A phenylalanine in a loop, joined by aromatic rings from the nearby strands, gives this binding site its character. The target is a fibronectin type-III domain-containing protein from Caldanaerobacter subterraneus subsp. tengcongensis, and the binder is a helical miniprotein of 79 residues.

Target sequence: MTVPDEPVGFWVESIPGNDHTLLLTWSETKGAKYYEIYLVSDSTYKFIASTDKLEYYVTNLSPNTKYTFALIAVNELGPSNFVTASSTTDRGGHHHHHH

Starting design: SESLESLRKRLEQAYKKMEKDLKKALKNGDKVKAREVIFNAKARLQEALQKTGDPEKKKLIKRYIKKVRKIWAEVFKNQ

That phenylalanine is the target's Phe82. The binder's second helix lies across it and the strand residues Tyr38, Tyr45 and Phe47, while the third helix meets the loop around Pro79. All structures and effects on binding described here are computed, and none has been tested by experiment.

## Trial 1: K42L

What K42L does, in the prediction, is strengthen binding. In the second helix, Lys42 rests against the target's Pro79 and hydrogen bonds to Asn81 and the Ser80 backbone. Leucine keeps only the proline contact, and the binder's Arg69 loses its packing against that ring. An uncharged, hydrophobic side chain may suit this spot well enough to outweigh the lost bonds. The change is carried forward.

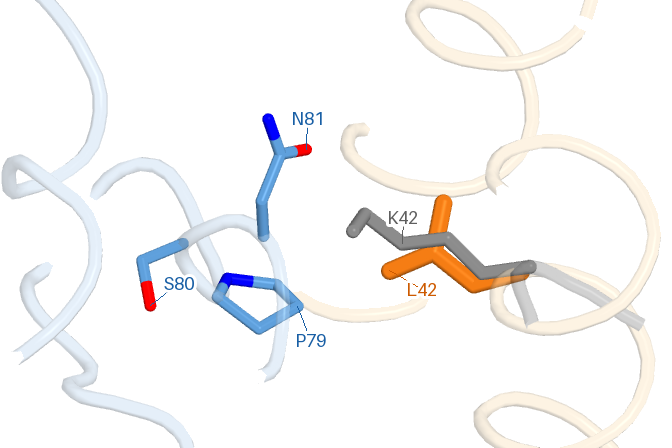
K42L beside the target's Pro79, Ser80 and Asn81, with the old side chain in gray, the new one in orange and target residues in blue. Each close-up shows one of several predicted models, with close polar atoms joined by dashes; the text goes by what most predictions agree on, which may be fewer bonds.

## Trial 2: R69Q

Against the best design so far, R69Q is predicted to give a poorer binder. Arg69, in the third helix, touches the target's Val3 and hydrogen bonds to Asn81 and the Pro79 backbone. The shorter glutamine keeps the Val3 contact and backbone bond and settles against Pro79, but loses Asn81, which plausibly explains the decline.

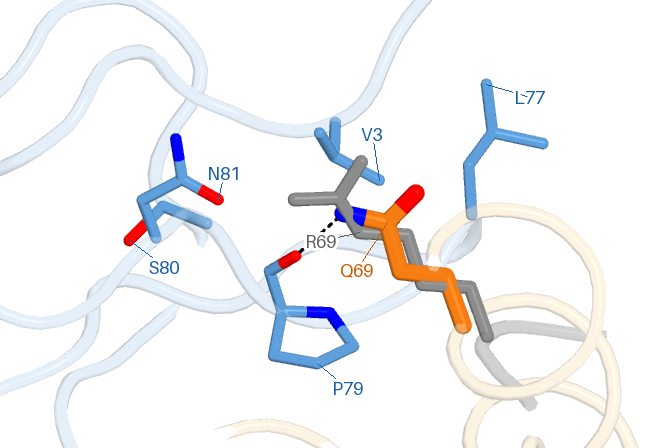
R69Q near the target's Val3, Pro79 and Asn81.

## Trial 3: R69V

With R69V, the modelled binder appears to hold the target far less tightly. Valine makes neither of arginine's hydrogen bonds and only grazes the target's Val3 and Leu77 to Pro79, while the binder's Leu42 loses Pro79. Together with glutamine, this suggests that the position needs both length and hydrogen-bond donors.

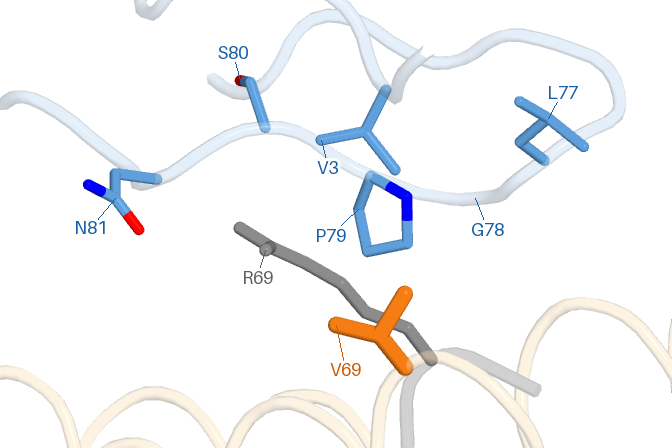
R69V facing the target's Val3 and the loop from Leu77 to Asn81.

## Trial 4: W72H

According to the model, W72H probably raises affinity. Trp72, in the third helix, spreads over the target's Glu36, Ile72, Val74, Gly78 and Pro79. Histidine retains Val74 and Pro79 and hydrogen bonds to Glu36, and the binder's Arg69 regains its packing against Pro79. A small polar ring seems a better partner for the carboxylate than a broad, mostly nonpolar one. The change is kept.

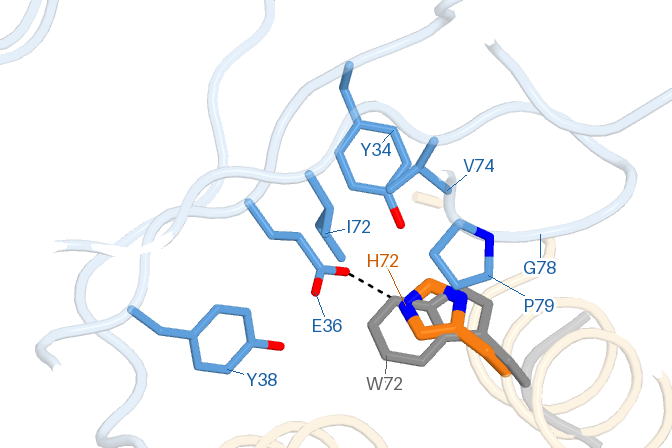
W72H among the target's Glu36, Val74 and Pro79.

## Trial 5: V32L, F39R and Q79R

The predicted effect of V32L, F39R and Q79R together is much weaker binding. Beforehand, Val32 in the second helix touches the target's Phe47, Phe39 sits among Tyr38, Tyr45, Ala70, Ile72 and Phe82, and the binder's terminal Gln79 meets Tyr34 and bonds to Ser50. The variant cannot be placed reliably on the target. Burying arginine in a hydrophobic patch could be costly, but no single change can be blamed.

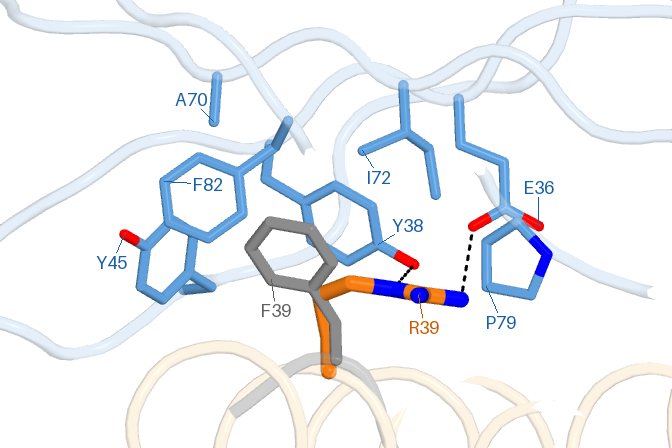
F39R amid the target's Tyr38, Tyr45, Ile72 and Phe82.

## Trial 6: F76L

F76L is predicted to leave a far poorer binder than the best design so far. Phe76, in the third helix, only brushes the target's Tyr34. Leucine makes fuller contact with it, while the binder's Arg35 stops packing against the target's Glu36. These small shifts do not explain so large a loss.

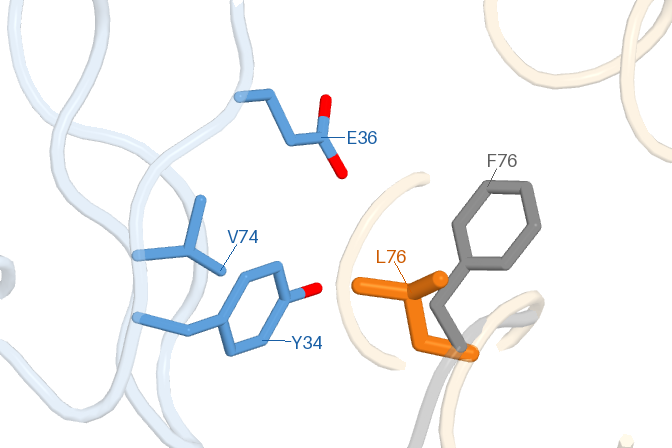
F76L near the target's Tyr34, Glu36 and Val74.

## Trial 7: R35V, F39W and Q46N

With R35V, F39W and Q46N, the computed binding appears much weaker. All lie in the second helix, where Arg35 forms a salt bridge with the target's Glu36, Phe39 occupies the hydrophobic patch, and Gln46 lies against Asn81 and Phe82, bonding to the latter's backbone. No trustworthy arrangement of the complex emerges, so the new contacts and each change's share are unknown.

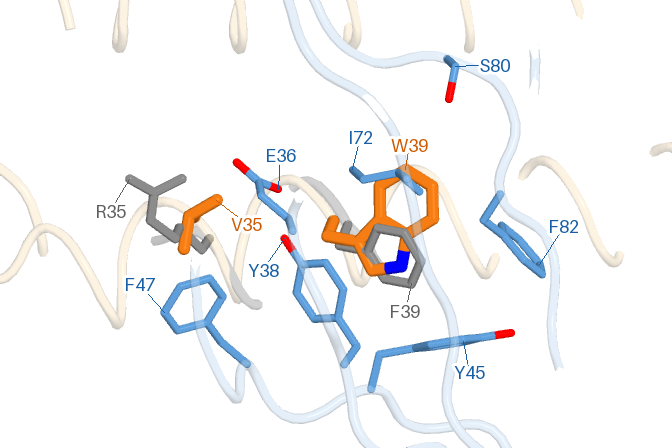
F39W and R35V facing the target's Glu36, Tyr38, Phe47 and Phe82.

## Trial 8: R35I

The model suggests that R35I lowers affinity. Like arginine, isoleucine lies against the target's Glu36 and Phe47, but it cannot form the salt bridge. A wholly nonpolar side chain may be a poor neighbour for that carboxylate.

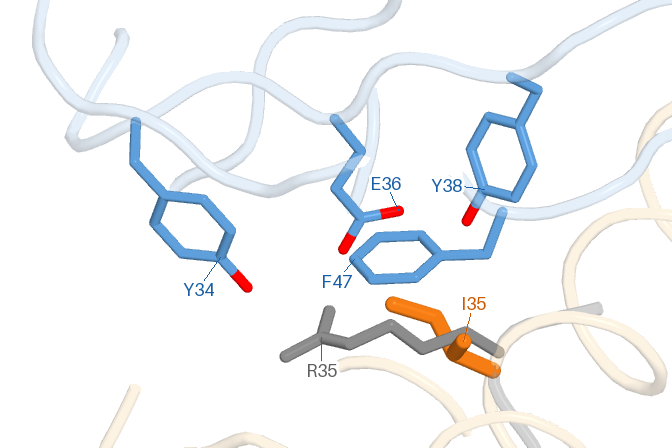
R35I beside the target's Glu36 and Phe47.

## Trial 9: F39W

What F39W alone is expected to do is sharply reduce binding. Tryptophan keeps most of phenylalanine's partners on the target, exchanging Ala70 for Pro79. Elsewhere, the binder's Arg35 loses its packing against Glu36, and Arg44 its hydrogen bond to the target's Ser43 backbone. The larger ring may crowd the patch and displace the helix.

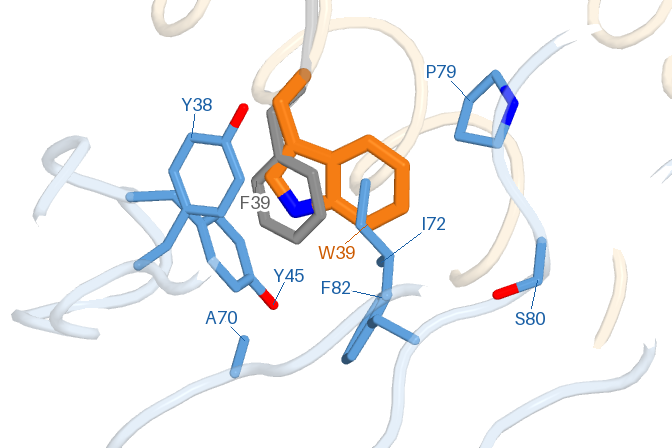
F39W among the target's Tyr38, Tyr45, Ile72, Pro79 and Phe82.

## Trial 10: F39M

Compared with the best design so far, F39M is predicted to make a weaker binder. Methionine reaches the target's Tyr38, Ile72 and Phe82 but gives up Tyr45 and Ala70, and the binder's Glu47 loses its hydrogen bond to Tyr45. The flexible chain may fit the patch less well than the ring, though the contacts do not settle the cause.

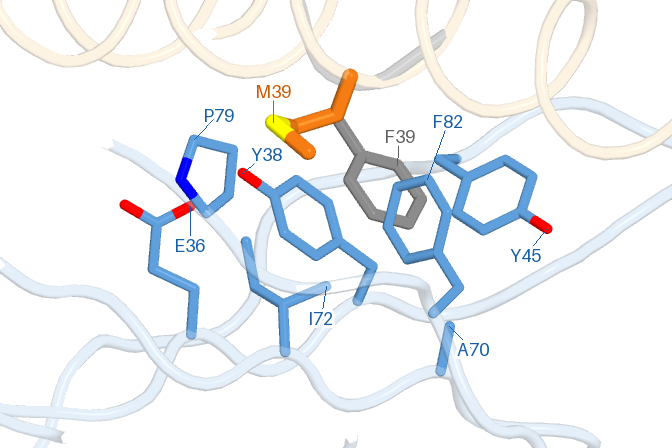
F39M near the target's Tyr38, Tyr45, Ile72 and Phe82.

## Trial 11: E47Q

With E47Q, the binder appears in the model to bind about as tightly. Glutamine preserves this second-helix residue's hydrogen bond to the target's Tyr45, although the binder's Arg44 loses its bond to Ser43. The negative charge seems unnecessary, and the change is not adopted.

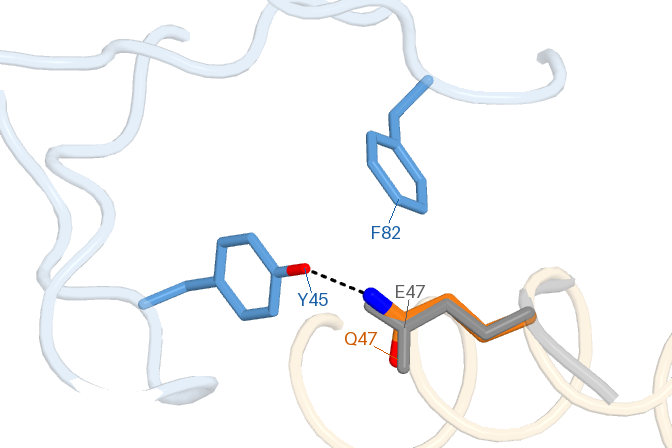
E47Q near the target's Tyr45 and Phe82.

## Trial 12: R35Y

By the model's estimate, R35Y probably leaves affinity about the same. Tyrosine gives up the salt bridge but still rests on the target's Glu36 and Phe47, adding packing and a backbone hydrogen bond with Tyr38. These additions, which isoleucine lacks, may compensate. Arg35 stays.

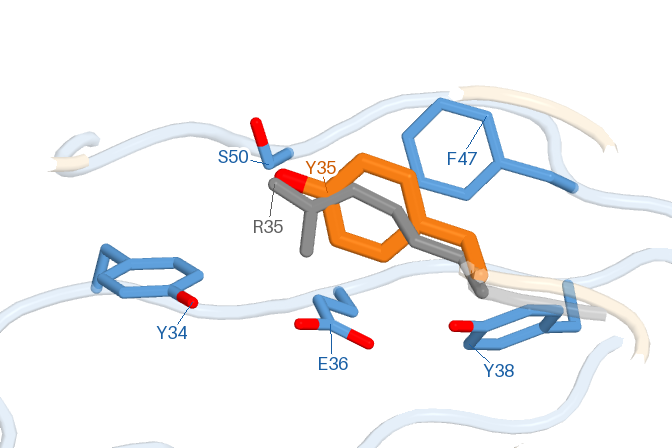
R35Y against the target's Glu36, Tyr38 and Phe47.

## Trial 13: E36T

The computed effect of E36T is to leave binding essentially as it was. The binder's Glu36, in the second helix, lies along the target's Lys46 and Phe47 and bonds to the Phe47 backbone. Threonine loses the packing but keeps the bond, and the binder's Arg35 gains one to Tyr34. A short polar residue seems sufficient, but the change is not retained here.

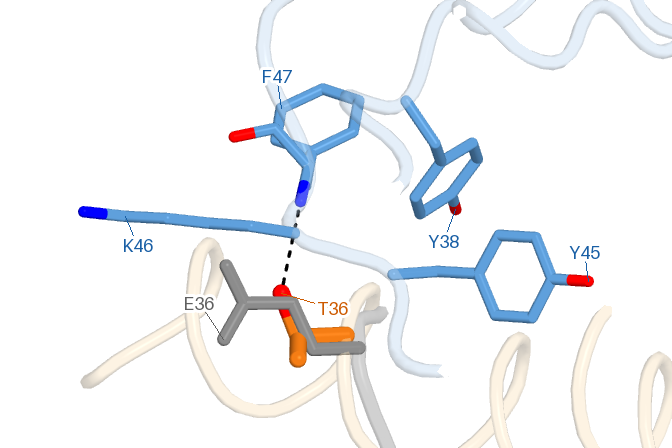
The binder's E36T beside the target's Lys46 and Phe47.

## Trial 14: V32D, E36T and F39G

Against the best design so far, V32D, E36T and F39G together are predicted to give a better binder. Asp32 keeps valine's contact with the target's Phe47, and Thr36 again bonds to that residue's backbone. Gly39 all but vacates the hydrophobic patch, only skimming Tyr38 and Phe82. The binder's Arg35 gains a bond to Tyr34, while Glu47 loses its bond to Tyr45.

Since E36T alone is neutral, the gain presumably involves the other changes, but neither is isolated. Glycine might let the helix settle closer, and the result shows that lost contacts alone are an incomplete explanation for F39M. All three changes are carried forward.

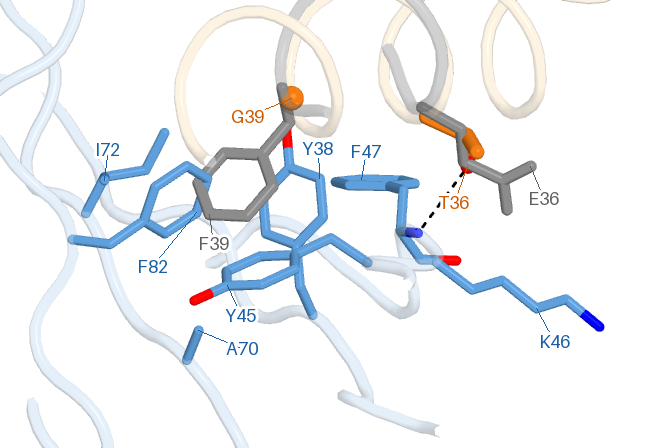
E36T and F39G facing the target's Tyr38, Tyr45, Phe47 and Phe82.

## Trial 15: L42M

With L42M, predicted binding appears about as tight as before. Leu42 now lies against the target's Pro79 and Phe82, whereas methionine makes only glancing contact with Ser80 and Phe82. Being uncharged and hydrophobic may matter more here than exact packing. Leucine stays.

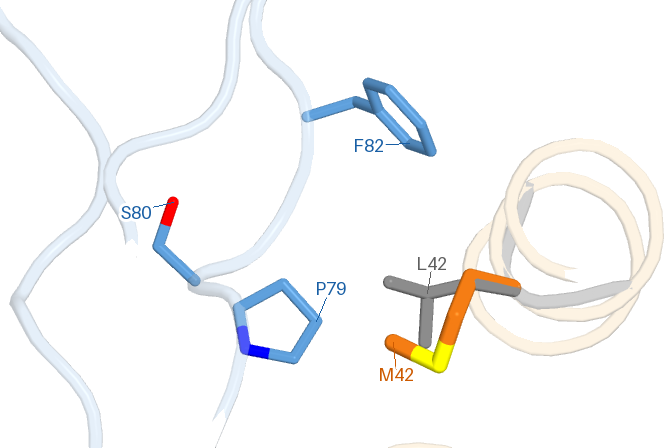
L42M near the target's Pro79, Ser80 and Phe82.

## Trial 16: T36Q, A43V and A73W

In the model, T36Q, A43V and A73W together probably lower affinity greatly. Thr36 bonds to the target's Phe47 backbone, Ala43 in the second helix nestles against Tyr45 and Phe82, and Ala73 in the third touches Leu77. After the changes, the binder's position is uncertain. Each enlarges a contacting side chain, so crowding is plausible, but its source cannot be singled out.

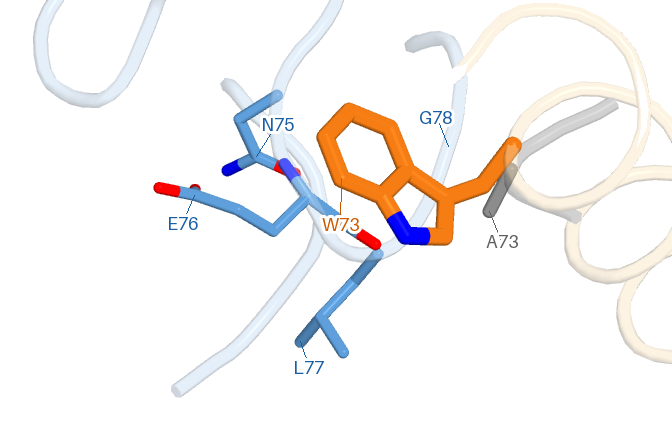
A73W beside the target's loop from Asn75 to Gly78.

## Trial 17: R35K

What R35K is predicted to do is leave binding nearly unchanged. Lysine keeps the salt bridge to the target's Glu36, the Phe47 contact and the backbone bond to Tyr38 that arginine now makes, and trades a hydrogen bond to Tyr34 for one to Ser50. Either basic residue seems to serve, and arginine remains.

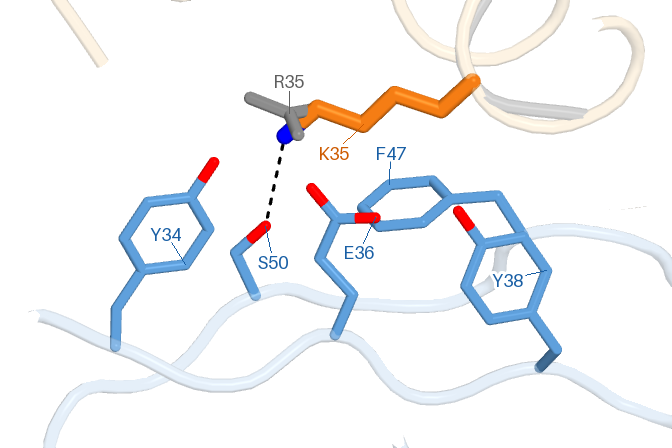
R35K among the target's Tyr34, Glu36, Phe47 and Ser50.

## Trial 18: N40L

N40L is predicted to leave the binder on a par with the best design so far. Asn40, in the second helix, lies against the target's Tyr45 and bonds to its backbone, while leucine touches Thr44 instead. The new packing may offset the lost bond. The change is not kept.

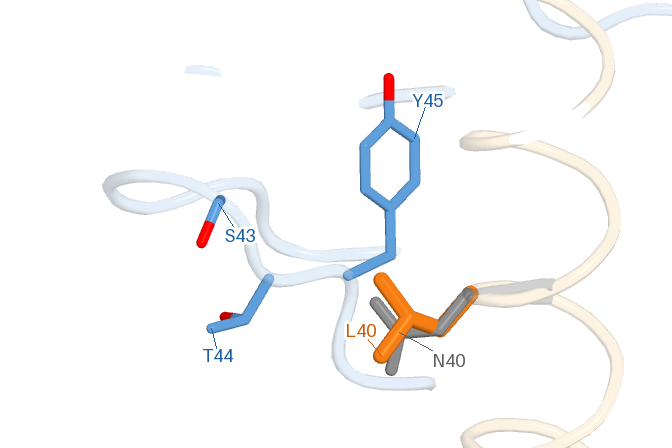
N40L beside the target's Thr44 and Tyr45.

## Trial 19: H72W

With H72W, the modelled binder appears to bind less tightly. Tryptophan touches the target's Glu36 and Pro79 but loses histidine's hydrogen bond to Glu36 and its Val74 contact, and the binder's Arg35 loses its bond to Tyr34. This mirrors trial 4 and supports the inference that histidine's polar pairing matters. His72 stays.

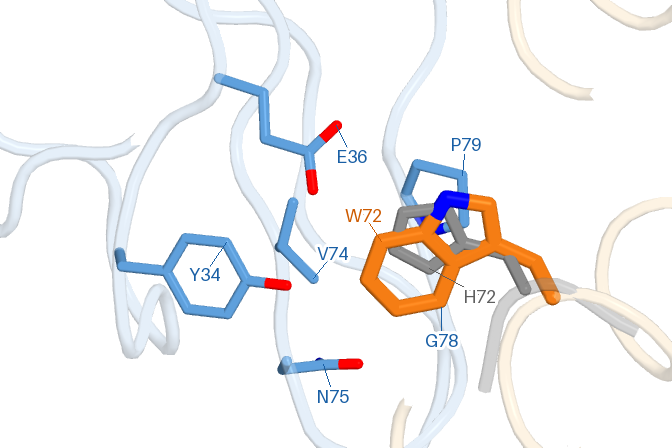
H72W near the target's Glu36, Val74 and Pro79.

## What the target asks of a binder

The best design overall comes from trial 14 and carries V32D, E36T, F39G, K42L and W72H. It is predicted to bind far better than the starting design, with a confidently modelled interface.

Final design: SESLESLRKRLEQAYKKMEKDLKKALKNGDKDKARTVIGNALARLQEALQKTGDPEKKKLIKRYIKKVRKIHAEVFKNQ

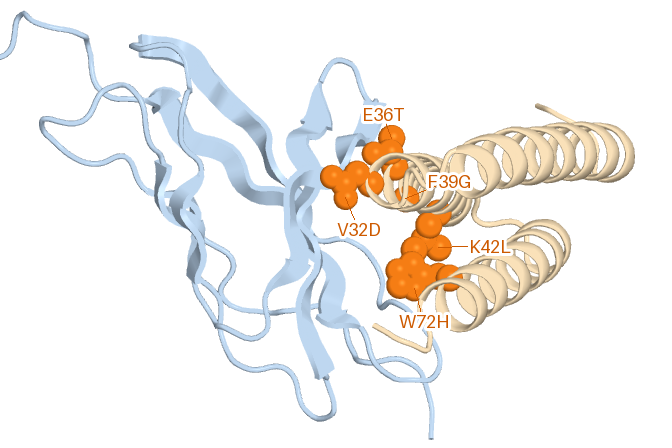
The final complex, with the target in pale blue, the binder in pale orange and side chains that differ from the start as orange spheres.

The predictions favor polar partners for the target's Glu36: histidine at binder position 72, and arginine or lysine at 35, where tyrosine also serves but isoleucine does not. At the Pro79 loop, they favor a long hydrogen-bond donor, arginine, at 69 and a hydrophobic leucine or methionine at 42. Position 36 reaches the target's Phe47 backbone with either threonine or glutamate, and positions 40 and 47 tolerate the replacements tried. Ala43, Arg44, Gln46 and Ala73 also line the interface, but none is tested alone.

Position 39 does best as glycine accompanied by Asp32 and Thr36; without them, phenylalanine is preferred to methionine and especially tryptophan. The predictions also argue against shortening Arg69, placing tryptophan at 72, replacing Phe76 with leucine, and enlarging positions 36, 43 and 73 together.